# Editing a minibinder against an Acidithrix polyketide cyclase family protein

The target was a polyketide cyclase / dehydrase and lipid transport protein from Acidithrix ferrooxidans.

Target sequence: MAIEDLSGDIEEGSATFIFDFVHFEAKYEEVVSLLEVDQAKWLGVASREILEDQSFVTRVGPSGLISKQVEVYMGESRQAFGCVLLPIAWESHSAKFLFPRLEGDLEFSRVDETHVRLALRGSYRVPLGAFGEKIDKLIMHRMAESTVRSFLTGVSDEISSRLH

Starting binder: SSAAEELIEEFLDQKGYMAEDYVRELKAFKKANPDATEEDLEAFEDREQAKFLKYLDKFMEKYKAAKAQ

The predicted pose of the binder on its target:
């Protein structure tokens, strides 16, 4: 399912590749089984909550203020080459200059008998307009990297909590 | 440089803070203007973006100076 299902009105520039990963303690087979529960819909809900927490409203103000800021799409999982792949995309409903739009895949793979790798491979887009014209490419990339790293950490923590 | 990296971290922190302010002000705006049209909301977002662009202009000036060291 394509990213355009999230919004038809956003003005965007070219896509920039981004890749990051984390390792976490878990048995791969248990993670795969967990991802099959309710077709991973729980992960879509958790992902939205994780991304909304990154807007820092919970650290500075009431958490209820951020619950409608970020929209997350998560597609059907598939297995390929010894991995589980989950299409993912996110976008802010408002203040789009604060959250670059991202689309890509989550990848779960075995590291060893007790560790799993969670990676995100995708691309983000800078909104066109005055913001996109003024922001340095490096700063935009650092914004995207910070968001992705925090997201991966949050997802791995959520999975660990559910398995332990 | 180390100064430029510290400025990027400061920027990321400030962005998060401004995002919280935006959400709070949007909720207040919708509560005060229950009949707001799509154009009214767009104007609100334009005003909020202008605040961020003003900050961004000042930040980019400092960042470019630090990066040139």
């Amino acid at each position: 399912m394509a990213i355009e299902d999230l919004s038809g009105d956003i003005e965007e520039g070219s896509a920039t590749f981004i890749f990051d990963f984390v390792h976490f303690e878990a048995k791969y087979e248990e993670v795969v089984s967990l991802l099959e529960v309710d077709q991973a819909k729980w992960l879509g809900v958790a992902s939205r909550e994780i991304l909304e927490d990154q807007s820092f409203v919970t650290r500075v103000g009431p958490s209820g203020l951020i619950s409608k800021q970020v929209e997350v799409y998560m597609g059907e999982s598939r297995q390929a080459f010894g991995c589980v792949l989950l299409p993912i995309a996110w976008e802010s409903h408002s203040a789009k200059f604060l959250f670059p739009r991202l689309e890509g895949d989550l990848e779960f793979s075995r590291v060893d008998e007790t560790h799993v790798r969670l990676a995100l491979r995708g691309s983000y887009r800078v909104p066109l307009g005055a913001f996109g014209e003024k922001i340095d490419k490096l700063i935009m990339h650092r914004m995207a990297e910070s968001t992705v790293r925090s997201f991966l950490t949050g997802v791995s923590d959520e999975i660990s909590s559910r398995l332990h | 440089s180390s100064a430029a990296e510290e400025l990027i971290e400061e920027f990321l922190d400030q962005k998060g803070y401004m995002a919280e302010d935006y959400v709070r002000e949007l909720k207040a705006f919708k509560k005060a203007n229950p009949d707001a049209t799509e154009e009214d909301l767009e104007a609100f977002e334009d005003r909020e973006q202008a605040k961020f662009l003003k900050y961004l202009d000042k930040f980019m000036e400092k960042y470019k100076a630090a990066k040139a060291q």

Every structure and outcome here was computed, and none was confirmed by experiment.

## 1. E9A/F11H/F52T

The binder's Glu9 formed a salt bridge with target Arg142, its Phe11 touched target Ile139 and Met143, and its Phe52 met target Phe97, Leu98 and Phe131. E9A/F11H/F52T left a weaker predicted binder, which could not be placed reliably. Losing a charge pair and hydrophobic surface probably hurt, but the edits could not be separated.

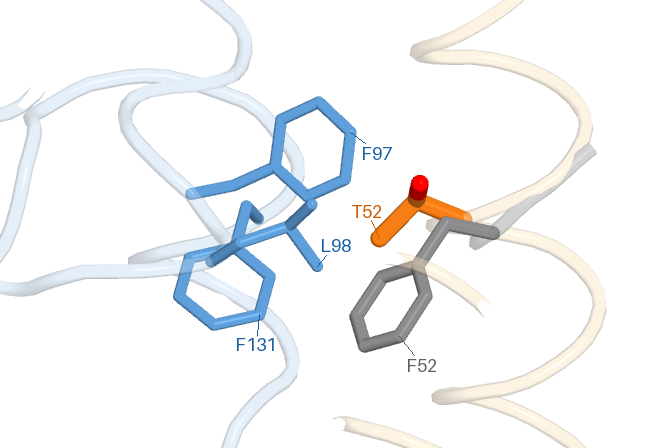
F52T (old side chain gray, new orange) overlaid on the parent's pose, with target Phe97, Leu98 and Phe131 in blue. These views use one predicted model apiece and draw its polar contacts as dashes; some don't hold up in repeat predictions, and the text doesn't count them.

## 2. F11L/F52W

The same phenylalanines, which covered hydrophobic target residues from opposite binder helices, became leucine and tryptophan. The mutant was predicted to bind less readily, and its placement was uncertain. Both replacements were hydrophobic, suggesting that shape mattered at one or both positions.

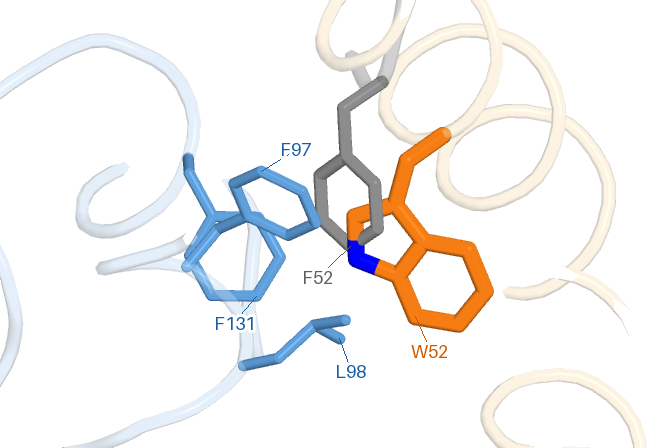
F52W beside target Phe97, Leu98 and Phe131.

## 3. K15F/K27A/Q49E

Binder Lys15 lay against target Leu98 and Met143, binder Lys27 had no lasting contact, and binder Gln49 touched target Phe97. Modelled binding rose, and this mutant became the parent.

The binder repositioned. Its Phe15 kept the lysine's partners and added target Ile66 and Phe99, Glu49 stayed on target Phe97, and Ala27 remained unengaged. Binder Glu5 also paired with target Arg142. A ring plausibly suited the hydrophobic patch better than lysine, though K15F was never tested alone.

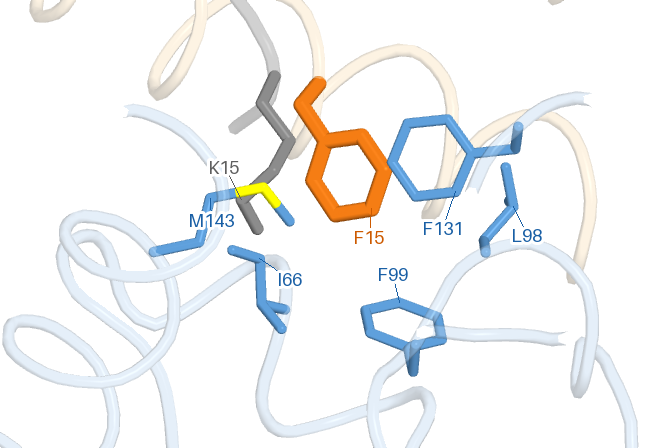
K15F among target Ile66, Leu98, Phe99, Phe131 and Met143.

## 4. L53Y

Binder Leu53 rested against target Ala130 and Phe131. L53Y weakened predicted binding. The tyrosine kept those partners, reached target Lys134 and hydrogen-bonded to the Phe131 backbone, but binder Glu5 lost its bridge to target Arg142. Accommodating the larger ring may have disturbed the distant charge pair.

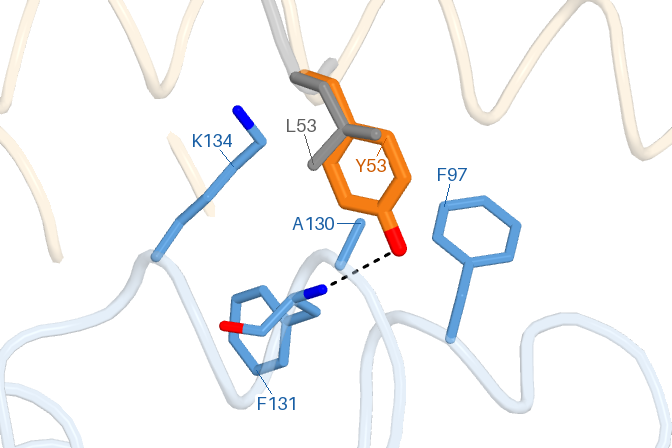
L53Y near target Ala130, Phe131 and Lys134.

## 5. A19V/L53E

Binder Ala19 touched target Phe99, while binder Leu53 covered target Ala130 and Phe131. The mutant was expected to bind less readily. Binder Val19 still met target Phe99, and binder Glu53 traded target Phe131 for a salt bridge with Lys134. Binder Tyr63 and Lys67 released target Asp136. The new charge pair perhaps failed to repay these losses, although valine may have contributed.

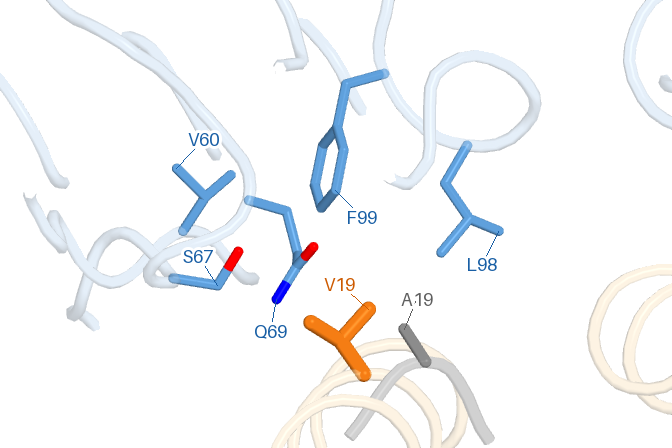
A19V near target Gln69, Leu98 and Phe99.

## 6. E49T

Binder Glu49 lay along target Phe97. With threonine there, modelled binding dropped. The Phe97 contact survived, but others disappeared, including the bridge from binder Lys67 to target Asp136. Short, beta-branched threonine may have suited the helix less well than glutamate or the original glutamine.

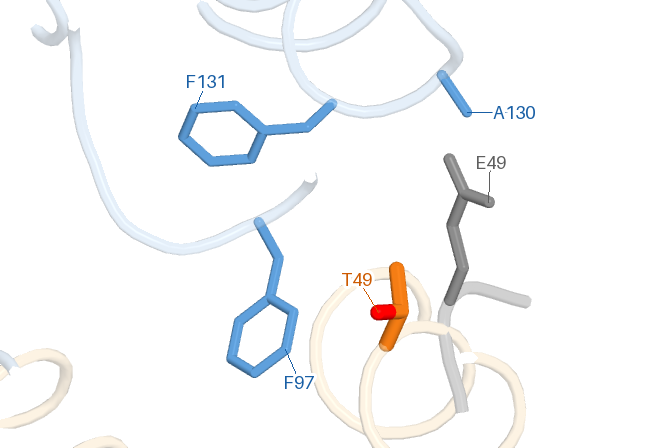
E49T beside target Phe97, Ala130 and Phe131.

## 7. L53E/Y63A/K67G

In the binder's second helix, Leu53 touched target Ala130 and Phe131, Tyr63 met target Asp136 and Ile139, and Lys67 paired with that aspartate. These edits left a far weaker predicted binder with no dependable placement. Stripping several supports from one helix was the likely cause.

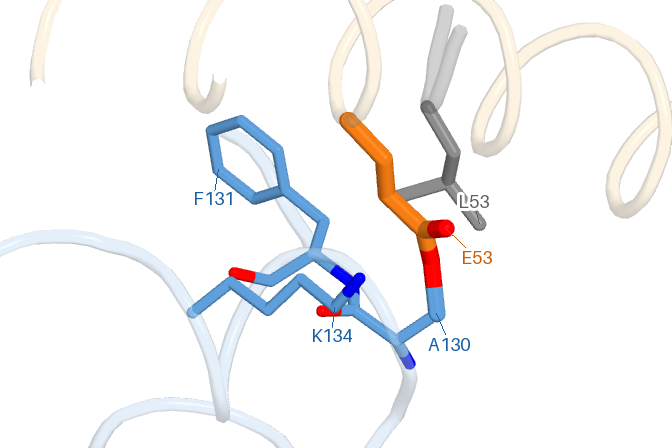
L53E near target Ala130, Phe131 and Lys134.

## 8. G16W/E20S

Binder Gly16 grazed target Leu65 and Ile66, and binder Glu20 leaned on Leu65. The mutant bound less readily in the prediction. The binder moved, with Trp16 meeting target Gln54 and Ser55, and Ser20 only brushing target Phe56 and Thr58. Tryptophan's bulk may have forced the rearrangement, though shortening Glu20 could also have mattered.

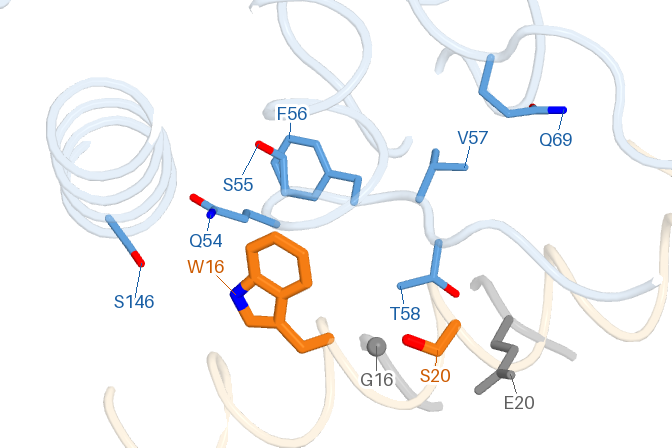
G16W/E20S near target Gln54, Ser55, Phe56 and Thr58.

## 9. E49N/D57N

Binder Glu49 touched target Phe97, and binder Asp57 formed a salt bridge with target Lys134. Computed binding fell sharply, and no trustworthy pose emerged. Neutral Asn57 could not preserve the charge pair, and Asn49 was, like threonine, shorter than glutamate; either might have been responsible.

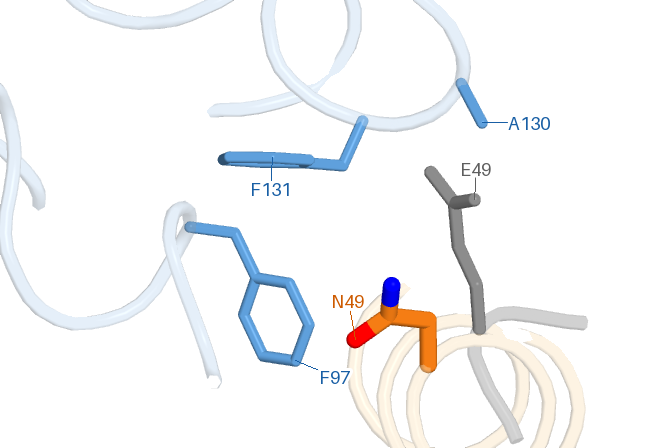
E49N beside target Phe97, Ala130 and Phe131.

## 10. A19Q

Binder Ala19 offered only a methyl group to target Phe99. A19Q gave a stronger predicted binder, which became the parent. The glutamine lay against target Leu98 and Phe99 and hydrogen-bonded to the Leu98 backbone, while binder Phe15 gained target Phe131. Glutamine's reach and polar tip probably suited a loop presenting both hydrophobic side chains and accessible backbone.

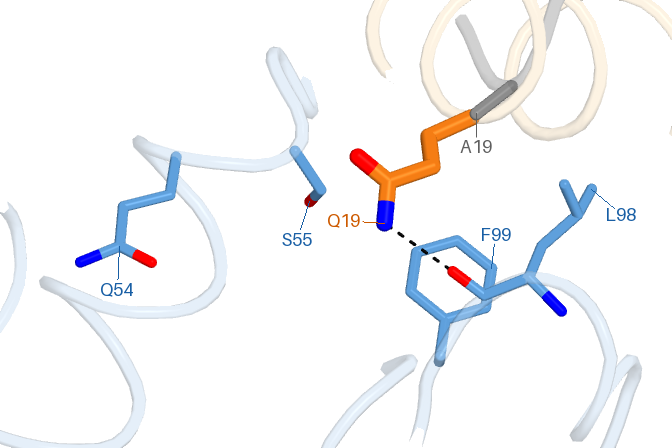
A19Q near target Ser55, Leu98 and Phe99, with the parent overlaid on the new pose.

## 11. M18R

Binder Met18 made only glancing contact with target Leu98. With arginine, the binder was predicted to bind less readily. Arg18 was equally peripheral, and small gains and losses elsewhere did not explain the decline.

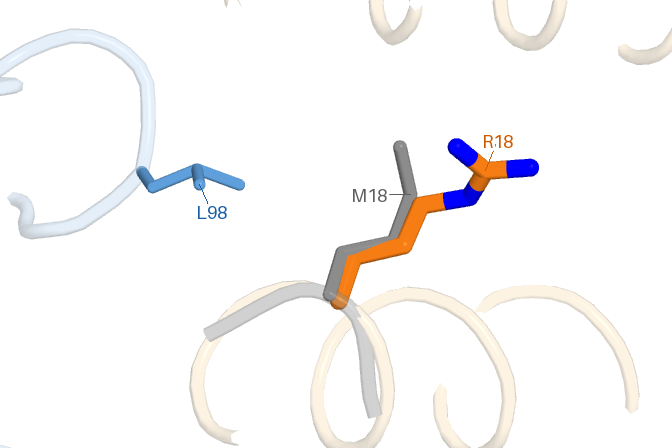
M18R beside target Leu98.

## 12. F15W

Binder Phe15 now sat among target Leu98, Pro100, Phe131 and Met143. Under F15W, modelled binding held roughly steady, and the parent was retained. Tryptophan kept Pro100 and Met143 and hydrogen-bonded to the Leu98 backbone, but lost Phe131. The new bond apparently offset the lost packing.

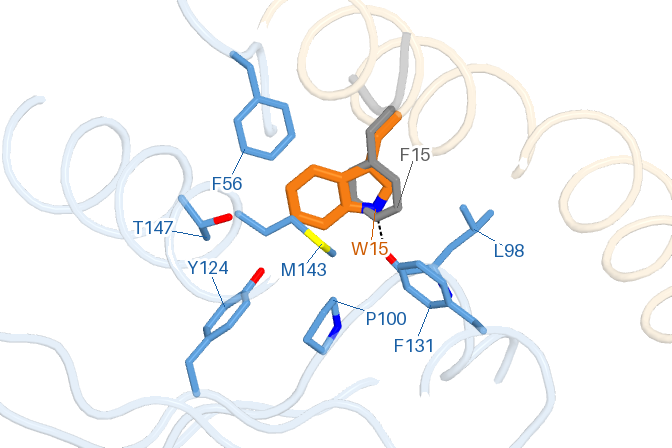
F15W among target Leu98, Pro100, Phe131 and Met143.

## 13. F15L/Y63D

Binder Phe15 occupied that same hydrophobic patch, while binder Tyr63 lay against target Asp136 and Ile139. F15L/Y63D left a much weaker predicted binder whose position was unresolved. Leucine may have underfilled the patch, and the new aspartate may have repelled target Asp136.

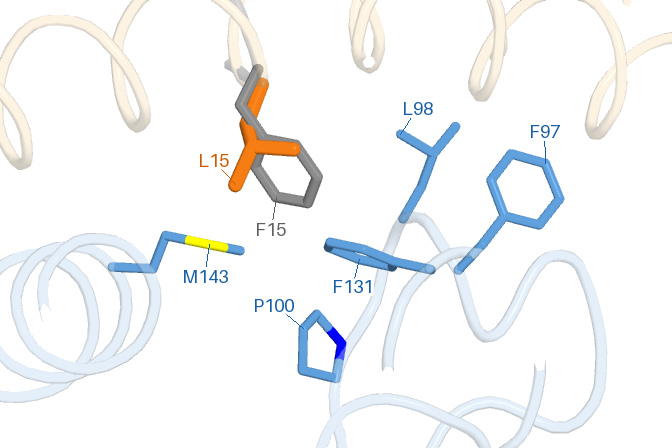
F15L overlaid on the parent's pose, near target Leu98, Pro100, Phe131 and Met143.

## 14. I8L/Q19Y

Binder Ile8 touched target Leu138, Ile139 and Arg142, and binder Gln19 held the target's Leu98–Phe99 loop. The mutant was expected to bind far less readily. In an altered pose, binder Leu8 lost target Leu138, while binder Tyr19 moved to target Ile66 and Ala95 and hydrogen-bonded to Ser92. The bridge from binder Glu9 to target Arg142 also broke. Tyrosine was possibly too bulky for glutamine's site, though neither edit was isolated.

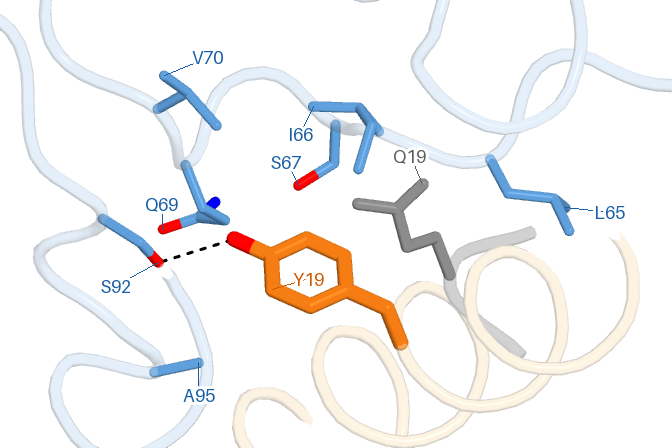
Q19Y near target Ile66, Ser92 and Ala95.

## 15. Y17K/E48Q

Binder Tyr17 had no persistent target contact, and binder Glu48 only skimmed target Phe97. Modelled binding rose, making this mutant the parent. Neither replacement engaged the target more closely, although binder Glu45 gained a hydrogen bond to the backbone of target Ala95. That bond had also appeared with M18R and F15W, so the contacts left the gain largely unexplained.

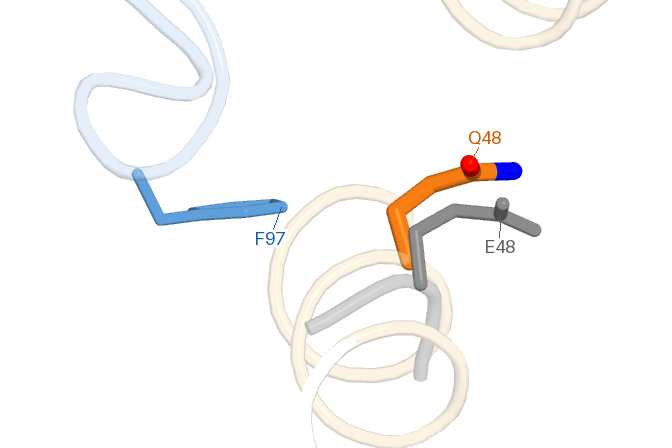
E48Q beside target Phe97.

## 16. F59N

Binder Phe59 rested on target Ile139. F59N left a far weaker predicted binder. The asparagine lost touch with the target, and although binder Met60 reached target Ile135 and Ile139, binder Phe15 lost target Phe131. A small polar side chain probably could not replace the ring's hydrophobic cover.

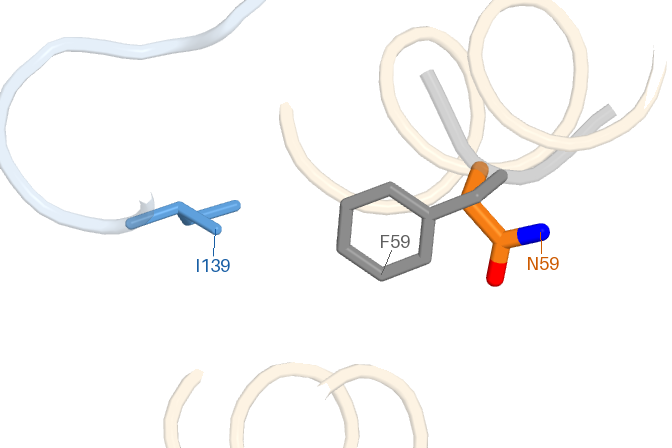
F59N beside target Ile139.

## The resulting design

Mutant 15 was the best overall, carrying K15F/Y17K/A19Q/K27A/E48Q/Q49E. It had a confidently modelled interface and was predicted to bind far better than the starting design.

Final binder: SSAAEELIEEFLDQFGKMQEDYVRELAAFKKANPDATEEDLEAFEDRQEAKFLKYLDKFMEKYKAAKAQ

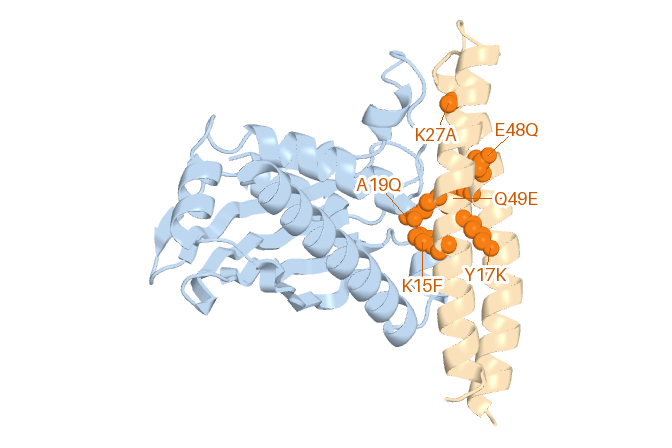
The final complex, with the target pale blue, the binder pale orange and side chains differing from the start as orange spheres.

## What the predictions favored

The predictions favored hydrophobic cover over the target's Phe97–Pro100 loop, Phe131, Ile139 and Met143. On the binder, this meant phenylalanine or tryptophan at 15, phenylalanine at 59 and leucine at 53. Its Ile8, Phe11, Phe52 and Tyr63 also seemed worth keeping, though they were changed only alongside other edits. Long polar side chains suited the loop: glutamine at binder position 19 and glutamate at 49.

Complementary charges bordered this core, with binder Glu5 and Glu9 facing target Arg142, binder Asp57 facing target Lys134, and binder Lys67 facing target Asp136.

The predictions disfavored replacing interface aromatics with small polar residues, shortening binder position 49 and placing arginine at 18. Mutants with bulky rings at binder positions 16, 19 or 53 also fared worse, even when those rings made new contacts.